The target is an SHSP domain-containing protein from Fomitopsidaceae.

Target sequence: MFMQRSSEQYTFCARVPKGLSTEMVTVYVKRGCRLAVVADAWHLEHDAHCKWEIGFTPGDVNLSAVHVLLDASGNLTLNVPRRGLVSEEHALPTFL

Starting minibinder: SEREKRLKRLRRWRESVAEILNEVSEQIAEGEEVGFFFKSFFEDPHAMPSEPGYFKPMPGEEMEKILEKRIEWIDEKIEELQQ

Backbone model:
Amino acid sequence: MFMQRSSEQYTFCARVPKGLSTEMVTVYVKRGCRLAVVADAWHLEHDAHCKWEIGFTPGDVNLSAVHVLLDASGNLTLNVPRRGLVSEEHALPTFL
Amino acid sequence: SEREKRLKRLRRWRESVAEILNEVSEQIAEGEEVGFFFKSFFEDPHAMPSEPGYFKPMPGEEMEKILEKRIEWIDEKIEELQQ
């Protein structure tokens, strides 16, 4: 999973197996400013289970306004809006 | 056999979904806001799930219902393969 950062949002990009439908991908907010992604490709023998978890500094992001897109090529994109209330020194997402 | 391989994968998927459901239920019981984003699963055999899709935000209670229905669908498929 790769991250791109701007003043207005974080963009996280991951590749999942081609042919996954959105119901095989679950994105949810966990306590402590965390965003979890689970992908289960039950029709595949390998790469059938993918998990990512991203932690944010409290106050840095709006986890209620996350935008998620899965395209036909297996590109999963998460756009996480920033609030702009945390200095760049303290605004450092963590992959868990 | 191919049938046994498919059963093993479905059971593994069921376990993953059940784990997510437990986490979501615990956070709801603790009063935490939980949301996730997905496009509806197609039950129509003519439906094509390969199209690009955006995920829809929802309350944790709705997420529970969807995960429960997903487990039911998996159990149905397991039963079909065991016949």

All structures and binding outcomes here are computed predictions, not measurements.

## Variant 1: Arg9Lys

Binder Arg9, in the first helix, hydrogen-bonds to the backbone of target Trp42. Does Arg9Lys strengthen binding?

Prediction: No, binding stays about the same. Lysine packs on Trp42 and bonds to the target's Leu44 backbone, so another long, positive side chain seems adequate. Only improvements carry forward, and the starting design remains the running best.

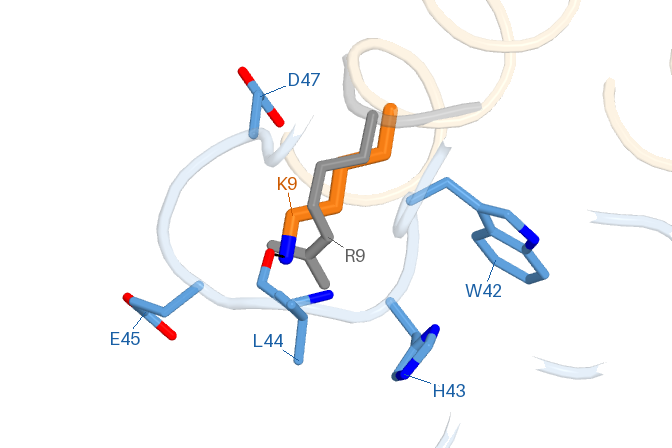
Arg9Lys near target Trp42 and Leu44, with the old side chain gray, the new one orange and target residues blue. In every panel, a dashed line is a polar contact in that particular model; only those that persist from model to model count as bonds in the text.

## Variant 2: Arg9Lys, Phe41Met

Binder Arg9 bonds to target Trp42, and loop residue Phe41 rests on target Glu23. With Arg9Lys and Phe41Met, is binding better or worse than the running best?

Prediction: Neither, it is about the same. Lys9 repeats its earlier contacts, while Met41 only grazes target Thr22, suggesting that the ring at 41 is dispensable.

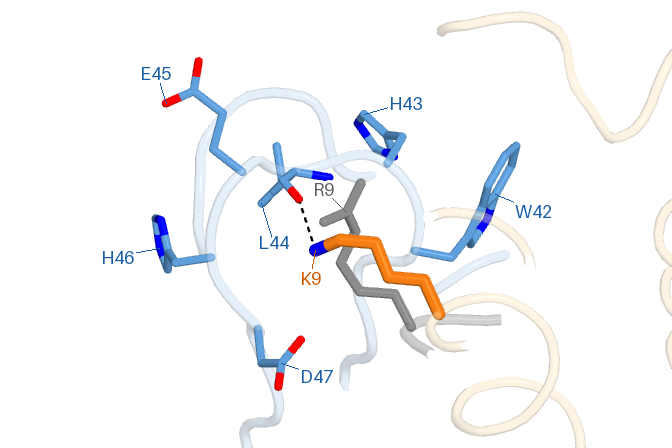
Arg9Lys beside target Trp42, His43 and Leu44.

## Variant 3: Lys39Glu

Binder Lys39, in a loop, lightly brushes target Thr22 and Glu23. Would Lys39Glu disrupt binding?

Prediction: No, it enhances binding, and this becomes the running best. Glu39 has no lasting contact with the target, so the contacts leave the gain unexplained.

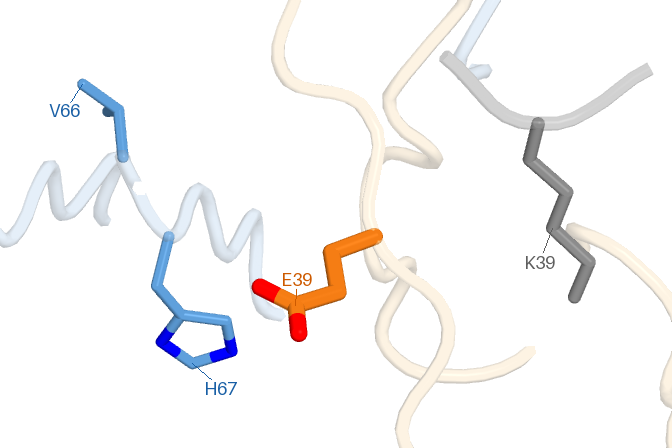
Lys39Glu with target Val66 and His67, the old binder overlaid on the new pose.

## Variant 4: Lys5Ala, Ile20Lys

In the binder's first helix, Lys5 skims target Glu45, and Ile20 sits against target Thr26, Tyr28 and Val38. Is Lys5Ala with Ile20Lys worth synthesizing for tighter binding?

Prediction: No, it probably binds far worse. Ala5 loses touch. Lys20 bonds to Thr26 and forms a salt bridge with target Asp40, but leaves Tyr28 and Val38. Putting charge on this hydrophobic patch is the likely cost, though neither edit is tested alone.

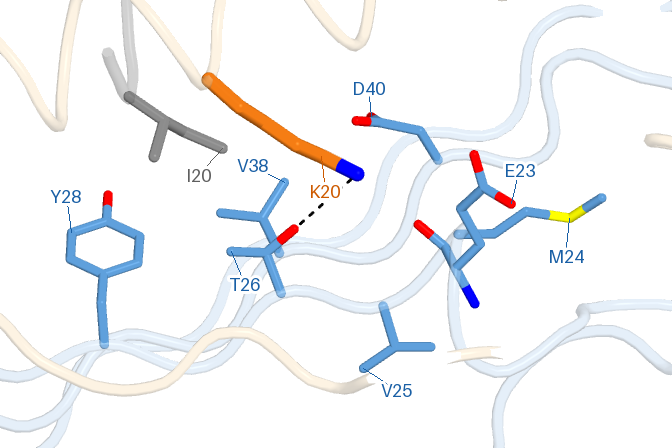
Ile20Lys among target Thr26, Tyr28, Val38 and Asp40.

## Variant 5: Trp13Phe, Phe37Tyr

Binder Trp13 lies against target Asp40 and Trp42, while Phe37, on the binder's strand, touches target Tyr28, Val66 and Val68. Any binding benefit from Trp13Phe with Phe37Tyr?

Prediction: No benefit, no harm. Phe13 keeps both partners and adds target Glu23. Tyr37 shifts toward target Val27 and Val29 and hydrogen-bonds to the backbone from Leu63 to Val66. Keeping both rings may preserve enough packing, or the effects may cancel.

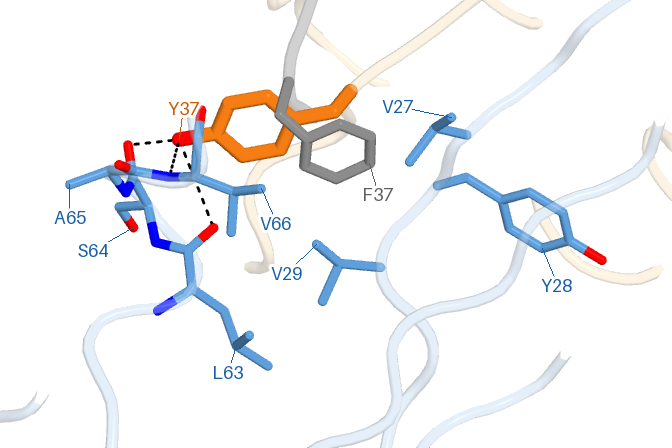
Phe37Tyr near target Val27, Val29 and Leu63 through Val66.

## Variant 6: Arg70Glu

Binder Arg70, in the second helix, leans on target Glu23 and hydrogen-bonds to its backbone and to Thr26. How does Arg70Glu compare with the running best in affinity?

Prediction: It falls short. Glu70 loses these contacts, probably because it is shorter, cannot donate those hydrogen bonds and shares the charge of target Glu23.

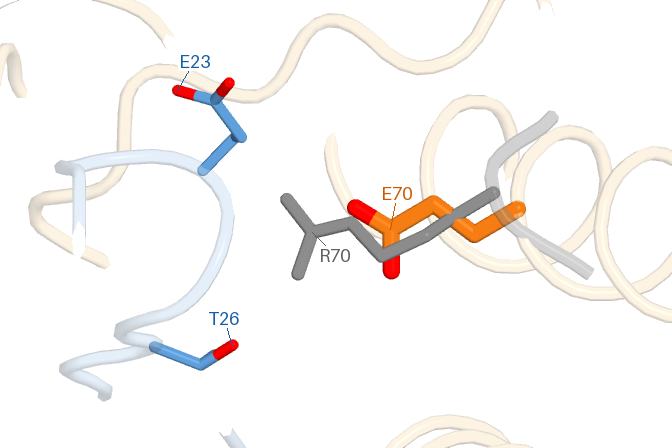
Arg70Glu opposite target Glu23 and Thr26.

## Variant 7: Glu23Trp, Phe37Met

The binder's own Glu23 hydrogen-bonds to target Tyr28 and forms a salt bridge with Lys30. Binder Phe37 touches target Tyr28, Val66 and Val68. Do Glu23Trp and Phe37Met strengthen binding?

Prediction: No, binding gets much weaker. Trp23 lies across target Tyr28 to Lys30 without the polar bonds, and Met37 scarcely reaches target Val27. Either the lost charge pairing or the lost packing could be responsible.

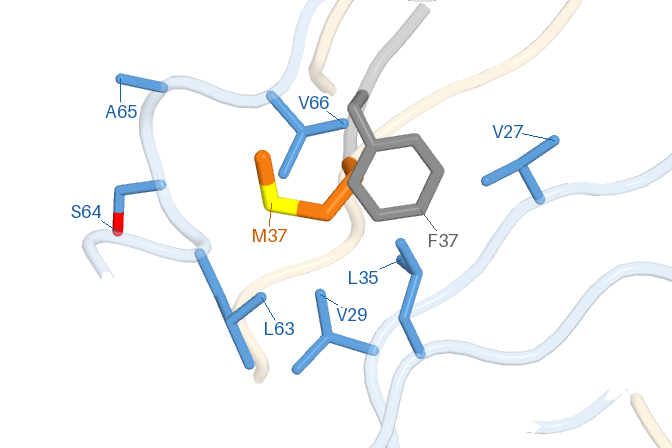
Phe37Met near target Val27, Val29 and Val66.

## Variant 8: Arg9Gln, Ser16Asn

Binder Arg9 contacts target Trp42 and Leu44, and Ser16 hydrogen-bonds to target Asp40. Does the Arg9Gln, Ser16Asn variant bind better or worse?

Prediction: Worse; binding drops. Gln9 touches target Trp42 and Asp47 but loses the backbone bond. Asn16 keeps Asp40 and adds a bond to target His49. Losing the charge at 9 is plausibly costly, although crowding by Asn16 could contribute.

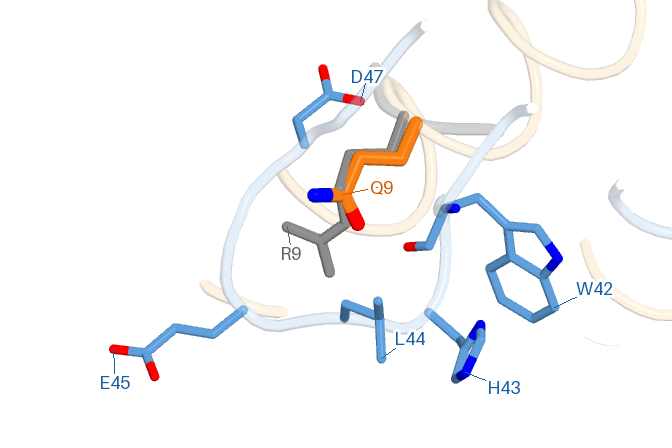
Arg9Gln near target Trp42, Leu44 and Asp47.

## Variant 9: Gly35Ile, Gly53Val

Binder Gly35, on the strand, and Gly53, in a loop, pair backbone to backbone with target Val29 and Leu70, respectively. Would Gly35Ile and Gly53Val disrupt binding?

Prediction: No, they enhance it, and both join the running best. The backbone bonds persist, while Ile35 packs against target Val29 and Ser64, and Val53 against Thr22. Branched side chains probably add hydrophobic contact and steady the extended backbone, though their separate contributions are unknown.

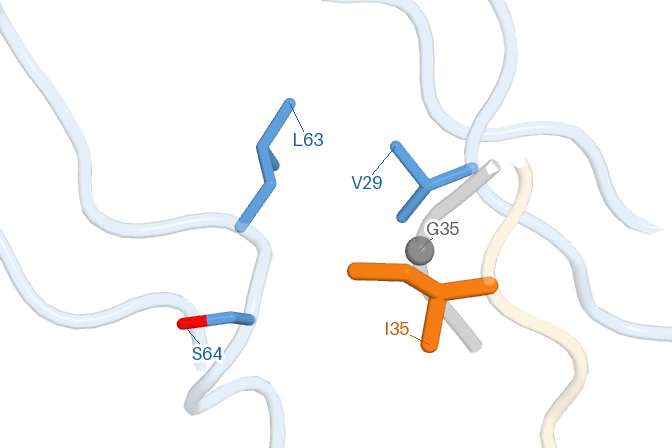
Gly35Ile beside target Val29, Leu63 and Ser64.

## Variant 10: Phe36Leu, Phe37Pro

Binder Phe36 rests on target Thr26. Phe37 pairs with the target's Val27 backbone and nestles among Val27, Val29, Val66 and Val68. Is Phe36Leu with Phe37Pro worth making for tighter binding?

Prediction: No, it probably binds worse. Leu36 moves to target Tyr28, and Pro37 touches only Val27 and Val68. Proline lacks a backbone NH, which likely explains the lost strand pairing, but Leu36 may share the blame.

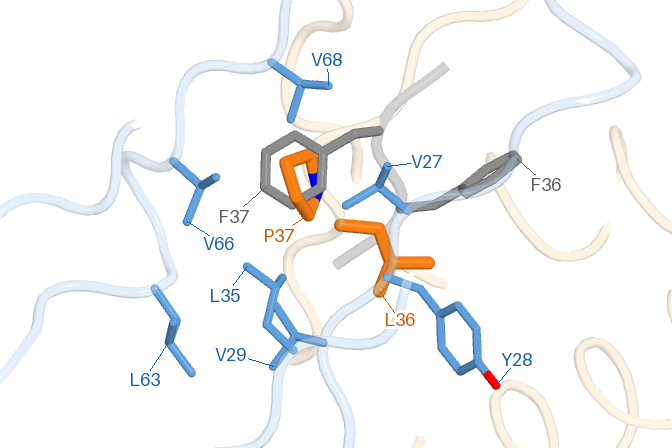
Phe36Leu and Phe37Pro near target Val27, Tyr28 and Val68.

## Variant 11: Arg9Glu, Gln27Arg

Binder Arg9 contacts target Trp42 and Glu45, while Gln27 bonds to the backbone of target Arg31. Any benefit from Arg9Glu with Gln27Arg?

Prediction: None. The pair is a serious liability. Both backbone bonds vanish. Glu9 touches target Trp42 and His43 in an acidic loop, and Arg27 sits close to target Arg31 and Arg34. Repulsion at either site could explain the drop.

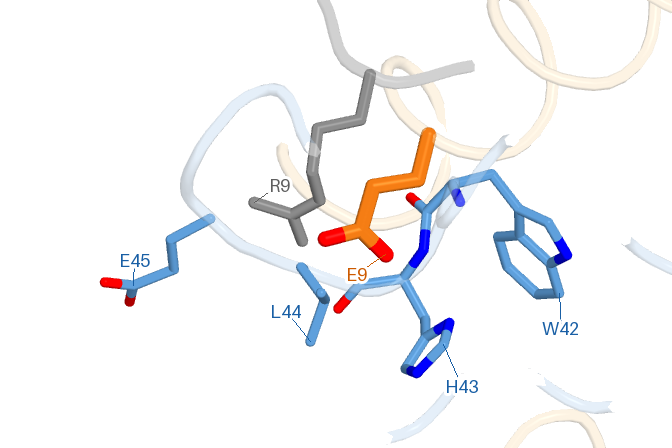
Arg9Glu near target Trp42, His43 and Glu45.

## Variant 12: Arg9Lys, Glu23Gln

Binder Arg9 contacts target Trp42 and Glu45, and binder Glu23 bonds to target Tyr28 and Lys30. How does affinity with Arg9Lys and Glu23Gln compare with the running best?

Prediction: It is lower. Lys9 touches only target His43, and Gln23 rests on Tyr28 without the hydrogen bond or salt bridge. Since Arg9Lys is neutral in the starting design, losing the acid at 23 is the likelier cause.

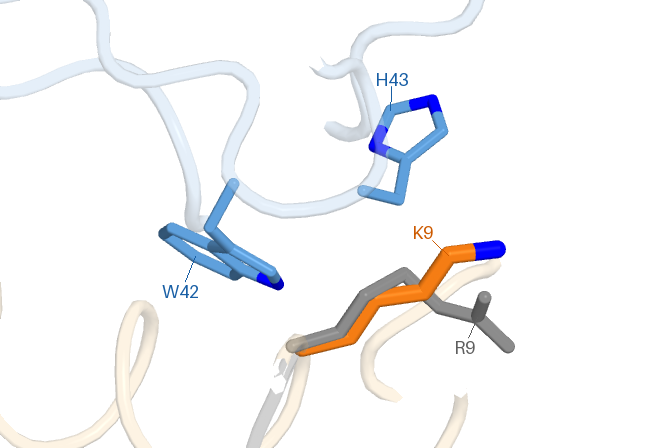
Arg9Lys with target Trp42 and His43, the old binder overlaid on the new pose.

## Variant 13: Phe41Met, Phe55Leu

In the binder's long loop, Phe41 touches target Thr22. Phe55 contacts target Thr22, Val25, Val68 and Leu70, and pairs with the Val68 backbone. Do Phe41Met and Phe55Leu strengthen binding?

Prediction: Yes, and both enter the running best. Met41 just brushes Thr22, and Leu55 keeps only its packing and backbone pairing with Val68. Reduced contact does not explain the gain. The earlier neutral result with Phe41Met hints at Leu55, but the background differs.

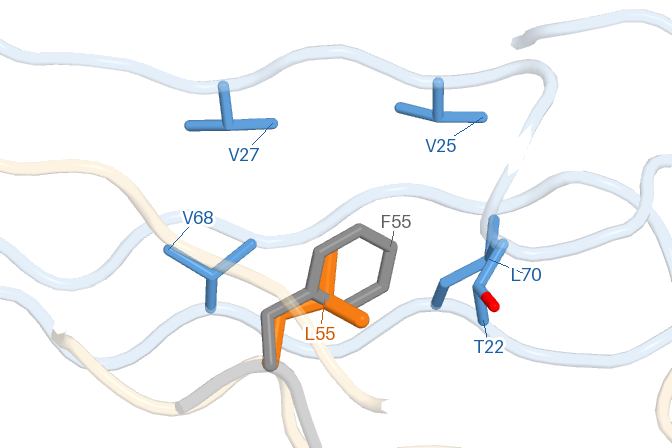
Phe55Leu among target Thr22, Val25, Val68 and Leu70.

## Variant 14: Val34Leu, Phe37Tyr

Binder Val34, just before the strand, grazes target Val29, while Phe37 lies among target Val27, Val29, Val66 and Val68. Is binding better or worse with Val34Leu and Phe37Tyr?

Prediction: Much worse. Leu34 still only grazes Val29. Tyr37 again bonds to the target backbone from Leu63 to Val66, but loses Val29. Because tyrosine is tolerated in variant 5, the cause may be Leu34 or the changed surroundings, which now include binder Ile35.

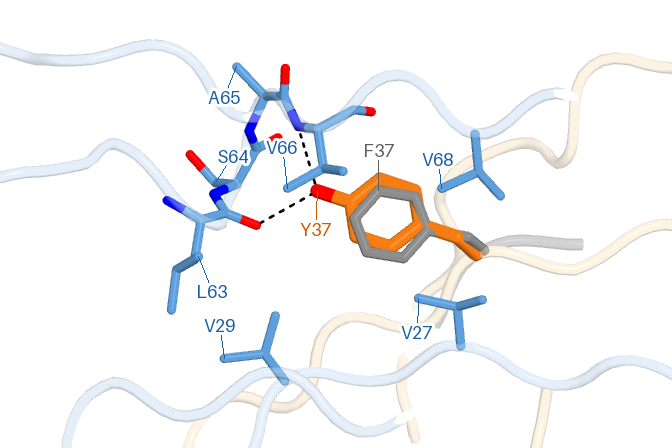
Phe37Tyr near target Val27, Val29 and Leu63 through Val66.

## Variant 15: Arg9Asn

Binder Arg9 packs against target Trp42 and Leu44 and bonds to both backbones. Would Arg9Asn disrupt binding?

Prediction: Yes, binding weakens. Asn9 keeps the Trp42 packing and Leu44 bond but loses the rest. This lone edit suggests that length and positive charge suit this acidic target loop, consistent with lysine being tolerated.

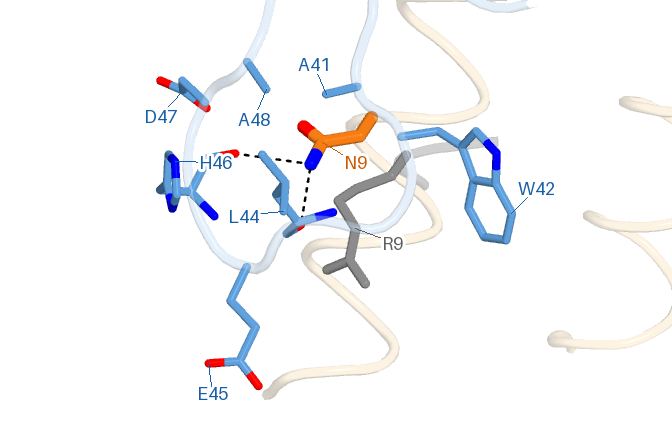
Arg9Asn near target Trp42, Leu44 and Glu45.

## Variant 16: Glu2Arg

Binder Glu2, at the start of the first helix, sits near the like-charged target Glu45. Is Glu2Arg worth synthesizing for tighter binding?

Prediction: No, it probably binds far worse. Arg2 makes no stable target contact, and elsewhere binder Trp13, Val24 and Glu32 lose some packing. The local contacts do not explain so large a drop.

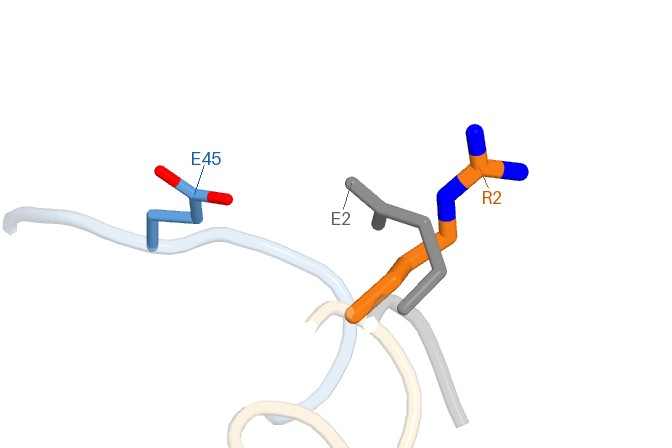
Glu2Arg near target Glu45.

## Variant 17: Arg6Ile, Ile35His

Binder Arg6, in the first helix, has no regular target partner. Ile35 pairs with the backbone of target Val29 and packs against Val29 and Ser64. Any benefit from Arg6Ile with Ile35His?

Prediction: None; binding suffers. Ile6 skims target Trp42. His35 keeps Val29 but trades Ser64 packing for a bond to the target's Leu63 backbone. A polar ring may fit less well than isoleucine, though Ile6 could also matter.

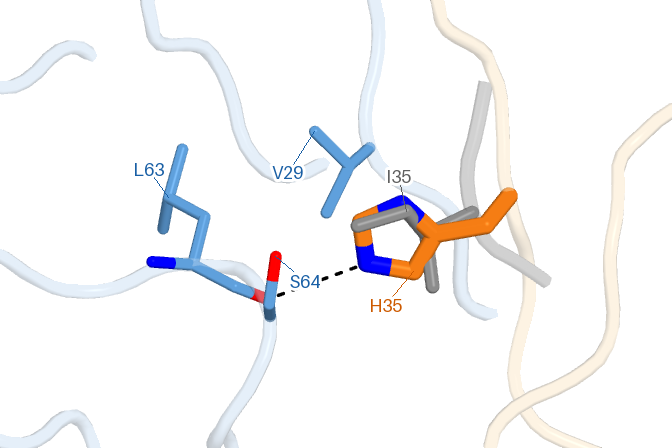
Ile35His beside target Val29, Leu63 and Ser64.

## What this target wants

The overall best is variant 13, carrying Gly35Ile, Lys39Glu, Phe41Met, Gly53Val and Phe55Leu. It is predicted to bind far better than the starting design.

Final sequence: SEREKRLKRLRRWRESVAEILNEVSEQIAEGEEVIFFFESMFEDPHAMPSEPVYLKPMPGEEMEKILEKRIEWIDEKIEELQQ

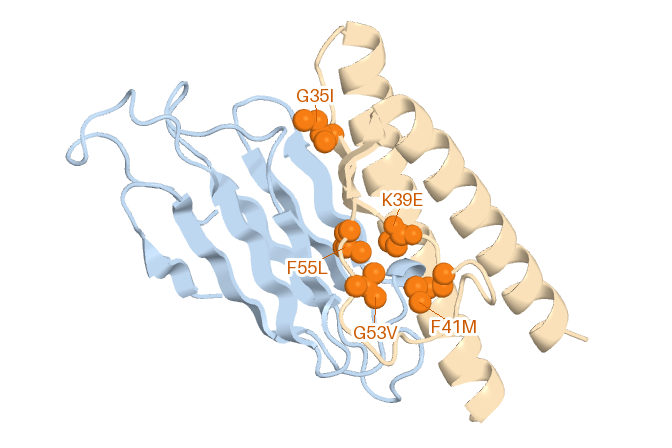
The final complex, with the target pale blue, the binder pale orange and side chains that differ from the start shown as orange spheres.

The predictions favor backbone pairing reinforced by hydrophobic side chains. Binder Ile35 and Phe37 pair with target Val29 and Val27, while Val53 and Leu55 pair with target Leu70 and Val68. Along the binder's first helix, they favor an aromatic residue at 13 against target Trp42 and a hydrophobic one at 20 against Tyr28 and Val38.

Around this packing, they favor long, positive side chains at binder 9, by the target's Trp42 loop, and at 70, by target Glu23, plus an acid at binder 23 facing target Lys30. Binder Glu2 and Glu39 are also preferred, for unclear reasons.

They disfavor asparagine at binder 9 and glutamate at 70. Paired edits also caution against charge at 20, proline at 37 and arginine at 27. Extra contacts alone do not ensure better predicted binding.